The target is the RNA polymerase sigma factor 70 region 4 type 2 domain-containing protein.

Target sequence: MAEATHLATAAGDKDPRVGLRAVAALRKLLEQLEAVQVRSARVDGWSWQEIADELGVSKQAVHKKYGRR

Starting minibinder sequence: MTELQAIRAAKKLVDIVLEELEKAIENGSVDKELLRELRSYMSALVSAVENDPDFSEEFKEIMEEVYEIFSKIVDKLLE

Computed backbone of the complex, before any changes:
């Protein structure tokens, strides 16, 4: 029956670049949400160290990404 | 759990799917068991956000949309 068509679509006969663009768009949405929440945390008085702890990254990484404020 | 922790966790799950897709382009196949596990983890994460009264309704709505998009991507890859 049509199982081969579904498997080909899922297994990579289909253009996987459509999936990559969708995942990349979702990742960008999460980066934008992160930026909003980091800004909100700074307004609420959080230190860069506290933000870094929550994100699971170094203070230097947070400062590089969001610093200069 | 804070908004930043939830975002961190969601980003990790998305990054793993992205890495798997990049490998699939090179190798011609996806690890479907892994994709199902990642969907389950994302579902659990978003459920935890929905059940926590400390999160705003706006944050909960956005995280639910994240799950819906993530789930559709996985569904398509599993077809």
């Amino acid at each position: 029956m049509a199982e081969a068509t579904h498997l080909a679509t899922a297994a990579g006969d289909k253009d996987p670049r459509v999936g990559l663009r969708a995942v990349a768009a979702l990742r960008k949405l999460l980066e934008q949400l992160e930026a909003v929440q980091v800004r909100s945390a700074r307004v609420d008085g959080w230190s860069w160290q506290e933000i870094a702890d929550e994100l699971g990254v170094s203070k230097q990484a947070v400062h590089k990404k969001y610093g200069r404020r | 759990m804070t908004e930043l922790q939830a975002i961190r966790a969601a980003k990790k799950l998305v990054d793993i799917v992205l890495e798997e897709l990049e490998k699939a382009i090179e190798n011609g196949s996806v690890d479907k068991e892994l994709l199902r596990e990642l969907r389950s983890y994302m579902s659990a994460l978003v459920s935890a956000v929905e059940n926590d009264p400390d999160f705003s309704e706006e944050f909960k709505e956005i995280m639910e949309e994240v799950y819906e998009i993530f789930s559709k991507i996985v569904d398509k890859l599993l077809e």

All structures and binding changes described here were predicted computationally, and none was measured.

## Design 1: Arg8 and Leu21

With leucine in place of binder Arg8 and isoleucine in place of Leu21, predicted binding was weaker than for the starting baseline. Both sites lie in helix 1. Arg8 had touched target Leu55 and Gly56 and hydrogen-bonded to the Leu55 backbone, whereas leucine, with no side-chain donor, kept only the Leu55 packing. Ile21 retained target Leu20 but exchanged Val23 for Gly19, and binder Leu4 lost target Ile51. The cost could not be assigned to either substitution, and neither was kept.

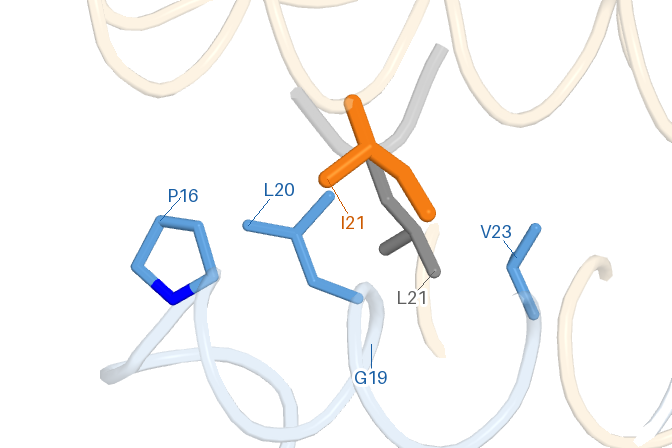
Isoleucine in place of Leu21 near target Gly19, Leu20 and Val23, with the old side chain gray, the new one orange and target residues blue. Each close-up shows one of several predicted models, with close polar atoms joined by dashes; the text follows the consensus of the predictions, so the two can differ.

## Design 2: Leu4

Methionine in place of binder Leu4 gave a worse predicted binder and was dropped. Both side chains met target Gln37, Ile51, Glu54 and Leu55, although binder Arg8 lost its hydrogen bond to the Leu55 backbone. The shape of leucine may suit this site better than a longer, more flexible chain.

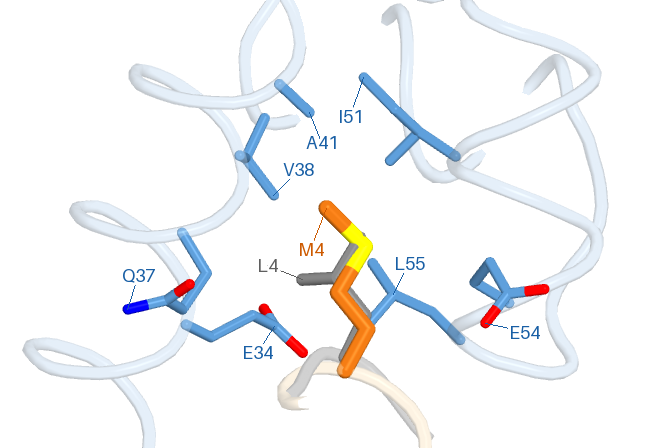
Methionine in place of Leu4 among target Gln37, Ile51, Glu54 and Leu55.

## Design 3: Lys11

The computed effect of arginine in place of binder Lys11 was strongly unfavorable. From helix 1, lysine had rested on target Leu30 and formed salt bridges with Glu31 and Glu34, despite the nearby positive charges of Arg27 and Lys65. Arginine avoided those like charges but lost Glu31. Its broad, flat tip probably fitted the acidic site less well, and lysine was retained.

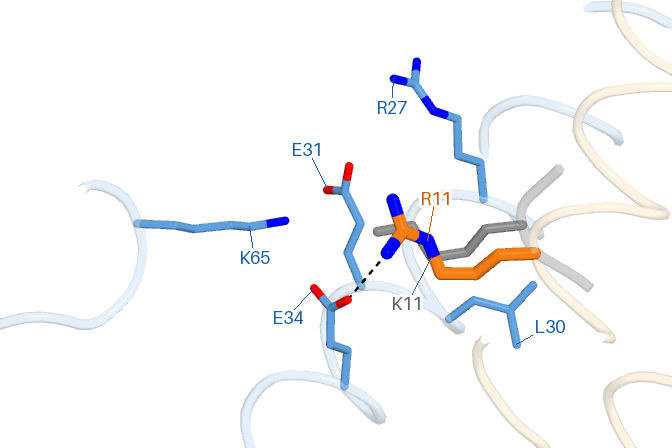
Arginine in place of Lys11 near target Arg27, Leu30, Glu31, Glu34 and Lys65.

## Design 4: Val66

With leucine in place of binder Val66, predicted affinity was essentially unaltered. This helix 3 position kept target Leu30 and lost Leu26, while binder Leu18 and Ile25 gained target Ala24 and Arg17, respectively. The larger side chain appeared to redistribute contacts without net benefit, so the baseline stood.

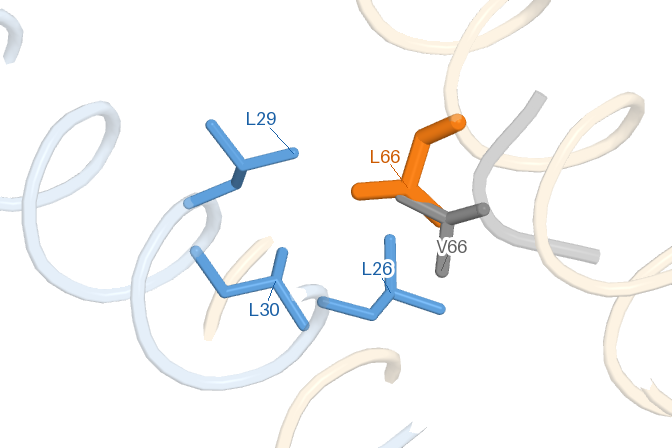
Leucine in place of Val66 beside target Leu26, Leu29 and Leu30.

## Design 5: Ile62

Modelled binding strength with lysine in place of binder Ile62 was higher than for the baseline. Both residues lay against target Leu33 from helix 3, and binder Arg8 lost its hydrogen bond to the target Leu55 backbone. The hydrocarbon portion of lysine can cover a leucine while its charge stays in water, but the contacts did not explain the gain. This design became the baseline.

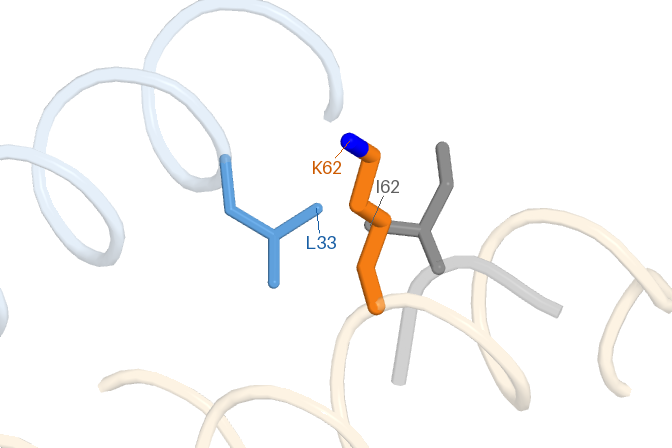
Lysine in place of Ile62 next to target Leu33.

## Design 6: Glu65

Arginine in place of binder Glu65 produced no appreciable change in predicted binding and was not adopted. Either side chain leaned on target Leu29 from helix 3, suggesting that this contact depended little on the sign of the charge.

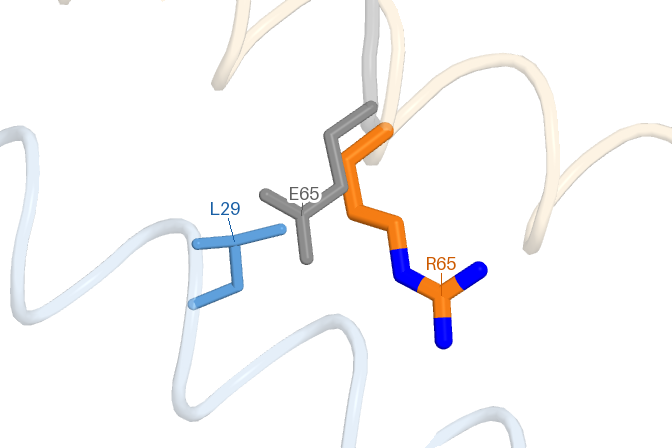
Arginine in place of Glu65 next to target Leu29.

## Design 7: Phe59

Arginine in place of binder Phe59 had a large unfavorable effect on modelled binding. In the baseline, this helix 3 ring lay against target Gln37. Arginine kept that contact and added a hydrogen bond to it, which apparently could not compensate for losing the hydrophobic ring. Phenylalanine was retained.

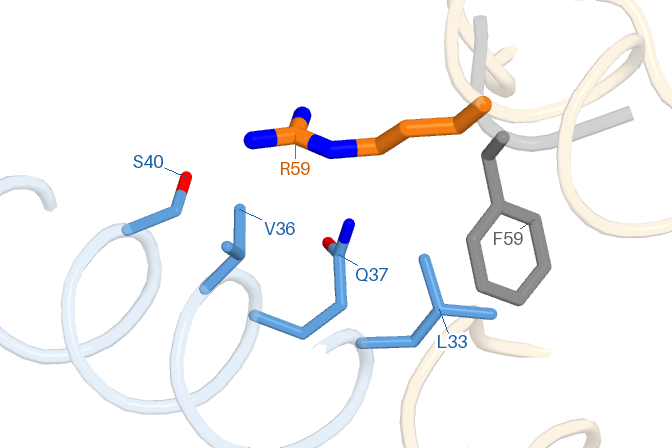
Arginine in place of Phe59 near target Leu33, Val36, Gln37 and Ser40.

## Design 8: Ile25 and Lys62

With glutamate in place of binder Ile25 and valine in place of Lys62, predicted affinity was compromised. Ile25, in helix 1, had covered target Pro16 and Leu20, whereas glutamate only grazed Arg17 and Leu20. Val62 still met target Leu33, and binder Asp15 gained packing against target Arg27. Thinner hydrophobic coverage or the removal of the beneficial lysine could have been responsible. Both substitutions were discarded.

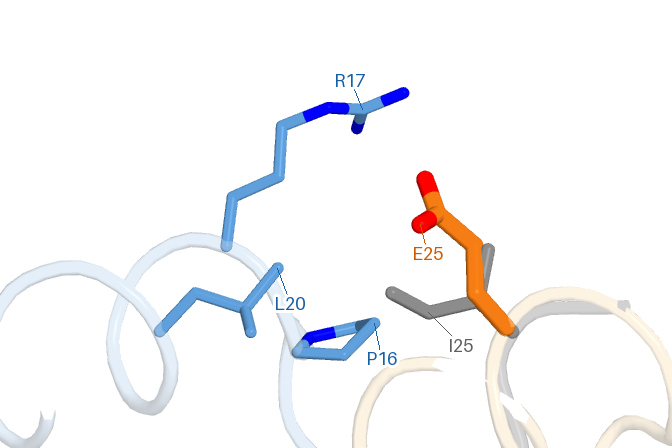
Glutamate in place of Ile25 near target Pro16, Arg17 and Leu20.

## Design 9: Ile69

Predicted binding strength with valine in place of binder Ile69 was level with the baseline, which stood. The shorter helix 3 side chain kept target Leu26 but no longer reached Ala4, and binder Lys11 lay close to the like charge of target Arg27. The Ala4 contact seemed dispensable.

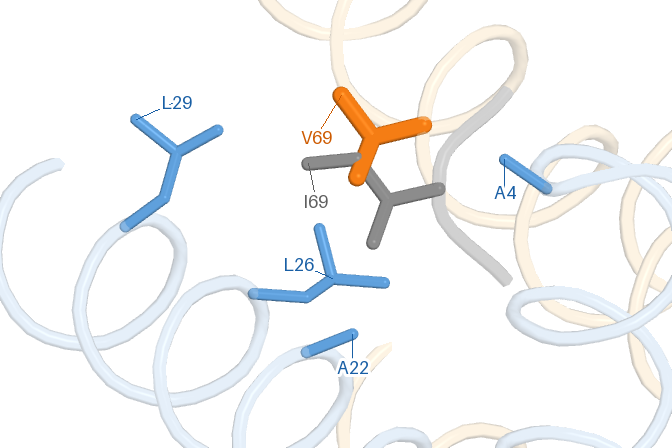
Valine in place of Ile69 near target Ala4 and Leu26.

## Design 10: Ile73

Valine in place of binder Ile73 left computed binding about the same and was not carried forward. Isoleucine had reached target Ala22 and Val23 from helix 3, while valine only brushed them. Close packing here apparently contributed little.

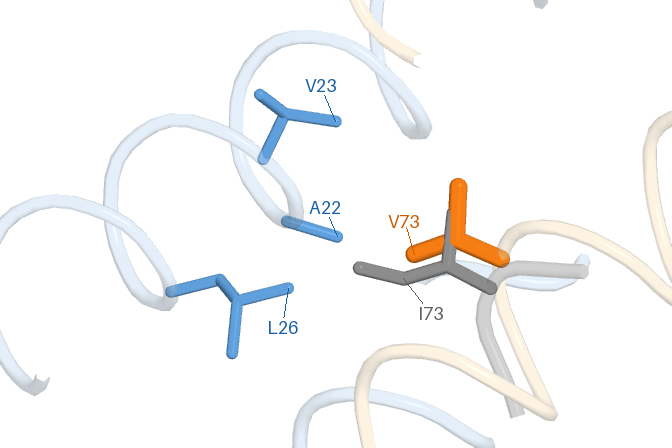
Valine in place of Ile73 near target Ala22, Val23 and Leu26.

## Design 11: Ile7

The predicted effect of tryptophan in place of binder Ile7 was severely unfavorable. Isoleucine had fitted against target Leu33, Glu34 and Gln37 from helix 1. With tryptophan, the binder could not be placed reliably, so no new contacts could be assigned. The indole ring was plausibly too bulky, and the substitution was rejected.

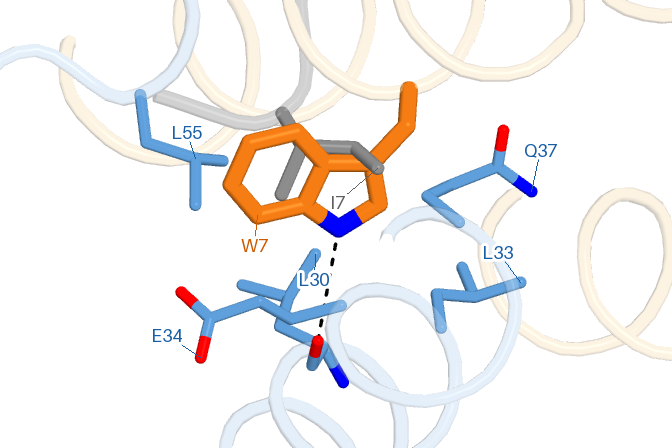
Tryptophan in place of Ile7 near target Leu33, Glu34 and Gln37.

## Design 12: Phe59

Glycine in place of binder Phe59 lowered predicted affinity. The ring's contact with target Gln37 disappeared and glycine made no consistent contact, although binder Glu3 gained a hydrogen bond to Gln37. As with arginine, losing the ring was a likely cause, and glycine may also have loosened helix 3. The baseline was kept.

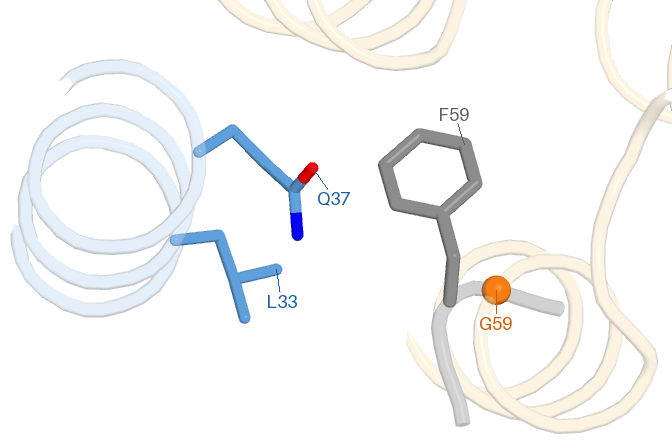
Glycine in place of Phe59 near target Leu33 and Gln37.

## Design 13: Glu3 and Ile25

With valine in place of binder Glu3 and glutamate in place of Ile25, modelled binding matched the baseline. Val3 kept the contact with target Gln37, while Glu25 only skimmed target Pro16, Arg17 and Leu20. Binder Arg8 regained its hydrogen bond to target Leu55, but binder Phe59, Lys62 and Val66 lost target Gln37, Leu33 and Leu26, respectively. Glu25 was thus tolerated in this pairing, though opposing effects may have cancelled. Neither substitution was kept.

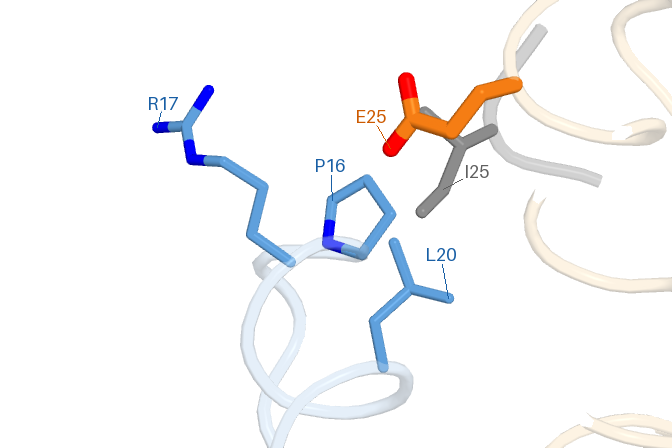
Glutamate in place of Ile25 beside target Pro16, Arg17 and Leu20.

## Design 14: Lys76

Serine in place of binder Lys76 made no real difference to predicted binding. Lysine, late in helix 3, had made glancing contact with target Ala11 and Gly12, whereas serine met Lys14 in a target loop. The position appeared peripheral, and the baseline was unchanged.

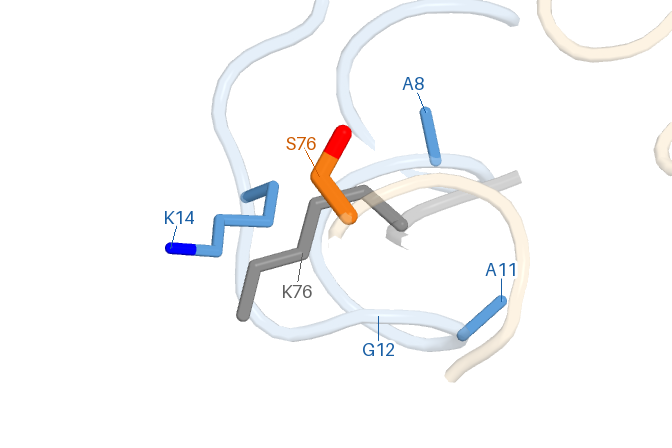
Serine in place of Lys76 near target Ala11, Gly12 and Lys14.

## Design 15: Glu3

The computed effect of proline in place of binder Glu3 was favorable. Both residues touched target Gln37, so the contacts offered no explanation. Proline is well suited to the first turn of a helix and may have steadied the start of helix 1. This design became the baseline.

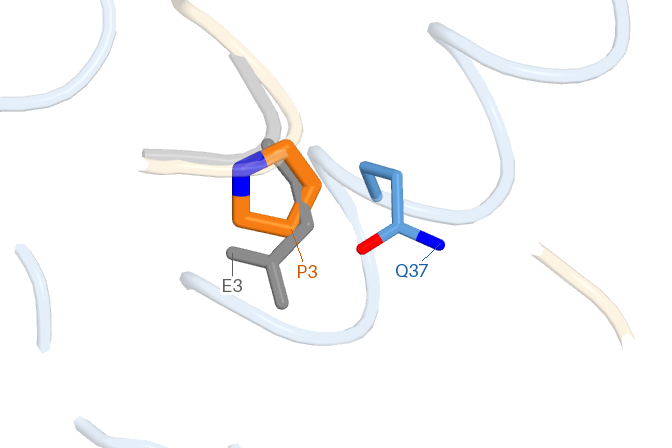
Proline in place of Glu3 next to target Gln37.

## Design 16: Leu21

With glutamate in place of binder Leu21, predicted affinity was reduced. Leucine had covered target Pro16, Gly19 and Leu20. Glutamate lost Pro16 but hydrogen-bonded to the Leu20 backbone, and binder Val14 gained target Leu30. A charge probably suited this nonpolar patch poorly, and leucine was retained.

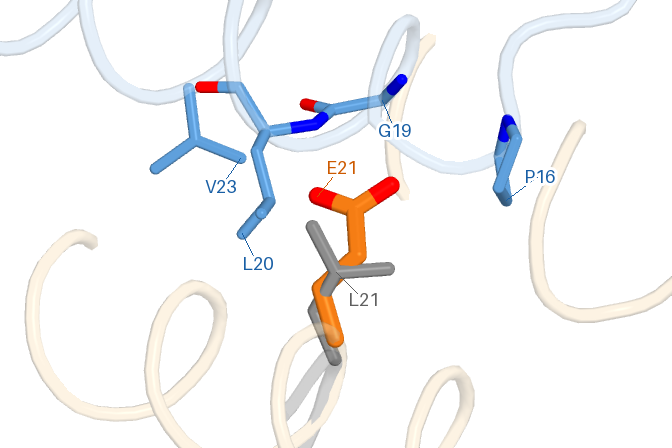
Glutamate in place of Leu21 near target Pro16, Gly19 and Leu20.

## Design 17: Leu4 and Phe59

With isoleucine in place of binder Leu4 and threonine in place of Phe59, predicted binding strength fell far below the baseline. Ile4 kept all of leucine's target partners, while Thr59 replaced ring packing with a hydrogen bond to target Gln37. The result agreed with earlier losses at both positions, but their shares could not be separated. Neither substitution was kept.

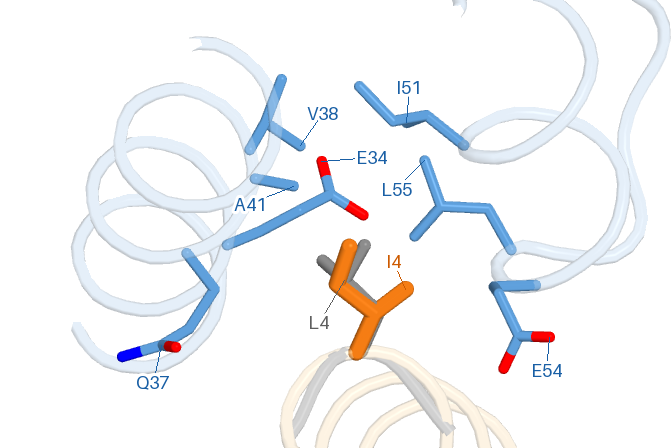
Isoleucine in place of Leu4 among target Gln37, Ile51, Glu54 and Leu55.

## Design 18: Leu18 and Ile25

Glutamate in place of binder Leu18, together with lysine in place of Ile25, gave a better predicted binder. Glu18, in helix 1, preserved leucine's contact with target Val23 and added a salt bridge to Arg27. Lys25 still covered target Pro16 and Leu20, and binder Glu22 gained contact with Leu20. Adding a charge pair without sacrificing packing was a plausible explanation, although neither substitution was tested alone. Both entered the baseline.

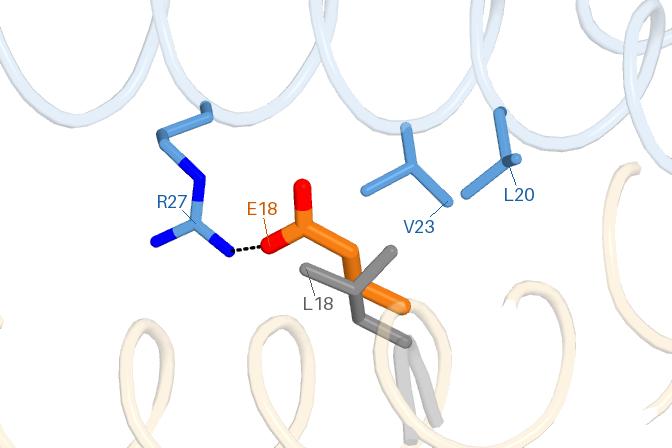
Glutamate in place of Leu18 near target Leu20, Val23 and Arg27.

## Design 19: Asp15 and Lys25

The combination of glutamine in place of binder Asp15 and phenylalanine in place of Lys25 was unfavorable for modelled binding. Asp15, in helix 1, had formed a salt bridge with target Arg27, whereas neutral glutamine made no lasting target contact. Phe25 kept target Pro16 but lost Leu20. Either loss could have mattered, and both substitutions were dropped.

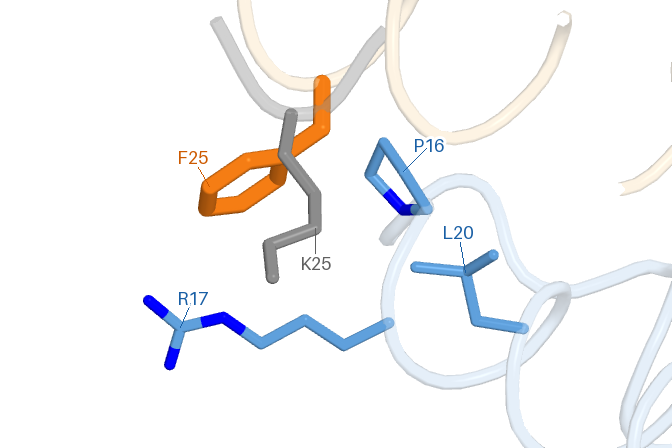
Phenylalanine in place of Lys25 near target Pro16, Arg17 and Leu20.

## Final design and target preferences

Design 18 was the best overall, with a confidently modelled interface and far better predicted binding than the start. It carried proline in place of Glu3, glutamate in place of Leu18, and lysine in place of both Ile25 and Ile62.

Final sequence: MTPLQAIRAAKKLVDIVEEELEKAKENGSVDKELLRELRSYMSALVSAVENDPDFSEEFKEKMEEVYEIFSKIVDKLLE

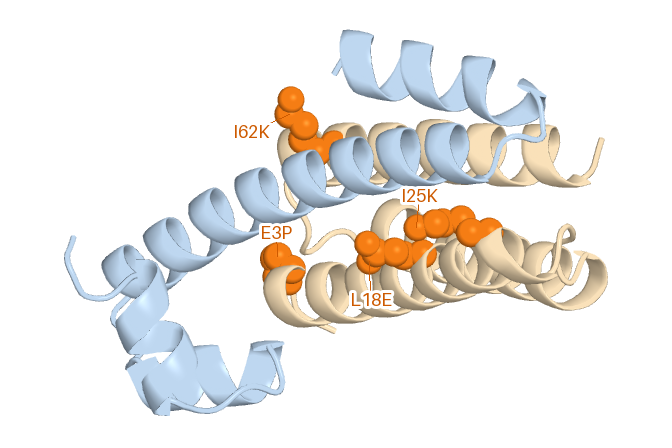
The final complex, with the target pale blue, the binder pale orange and side chains that differ from the start as orange spheres.

The predictions favored nonpolar side chains from binder helices 1 and 3 along the target's hydrophobic stripe of Leu20, Val23, Leu26, Leu30 and Leu33. The positions that appeared to carry the interface called for leucine at 4 against target Ile51 and Leu55, a compact isoleucine at 7 and phenylalanine at 59 beside target Leu33 and Gln37, and leucine at 21 over target Pro16 and Leu20.

Alongside this packing, they favored lysine at binder position 11 for target Glu31 and Glu34. Acidic residues at 15 and 18 facing target Arg27, and lysine at 25, were also preferred, though only on evidence from paired substitutions. Proline at 3 and lysine at 62 each helped independently, while binder positions 65, 66, 69, 73 and 76 tolerated the substitutions tried.

The predictions argued against great bulk at binder position 7, arginine at 11, methionine at 4, and trading hydrophobic packing at 21 or 59 for polar groups, even ones that formed a new hydrogen bond.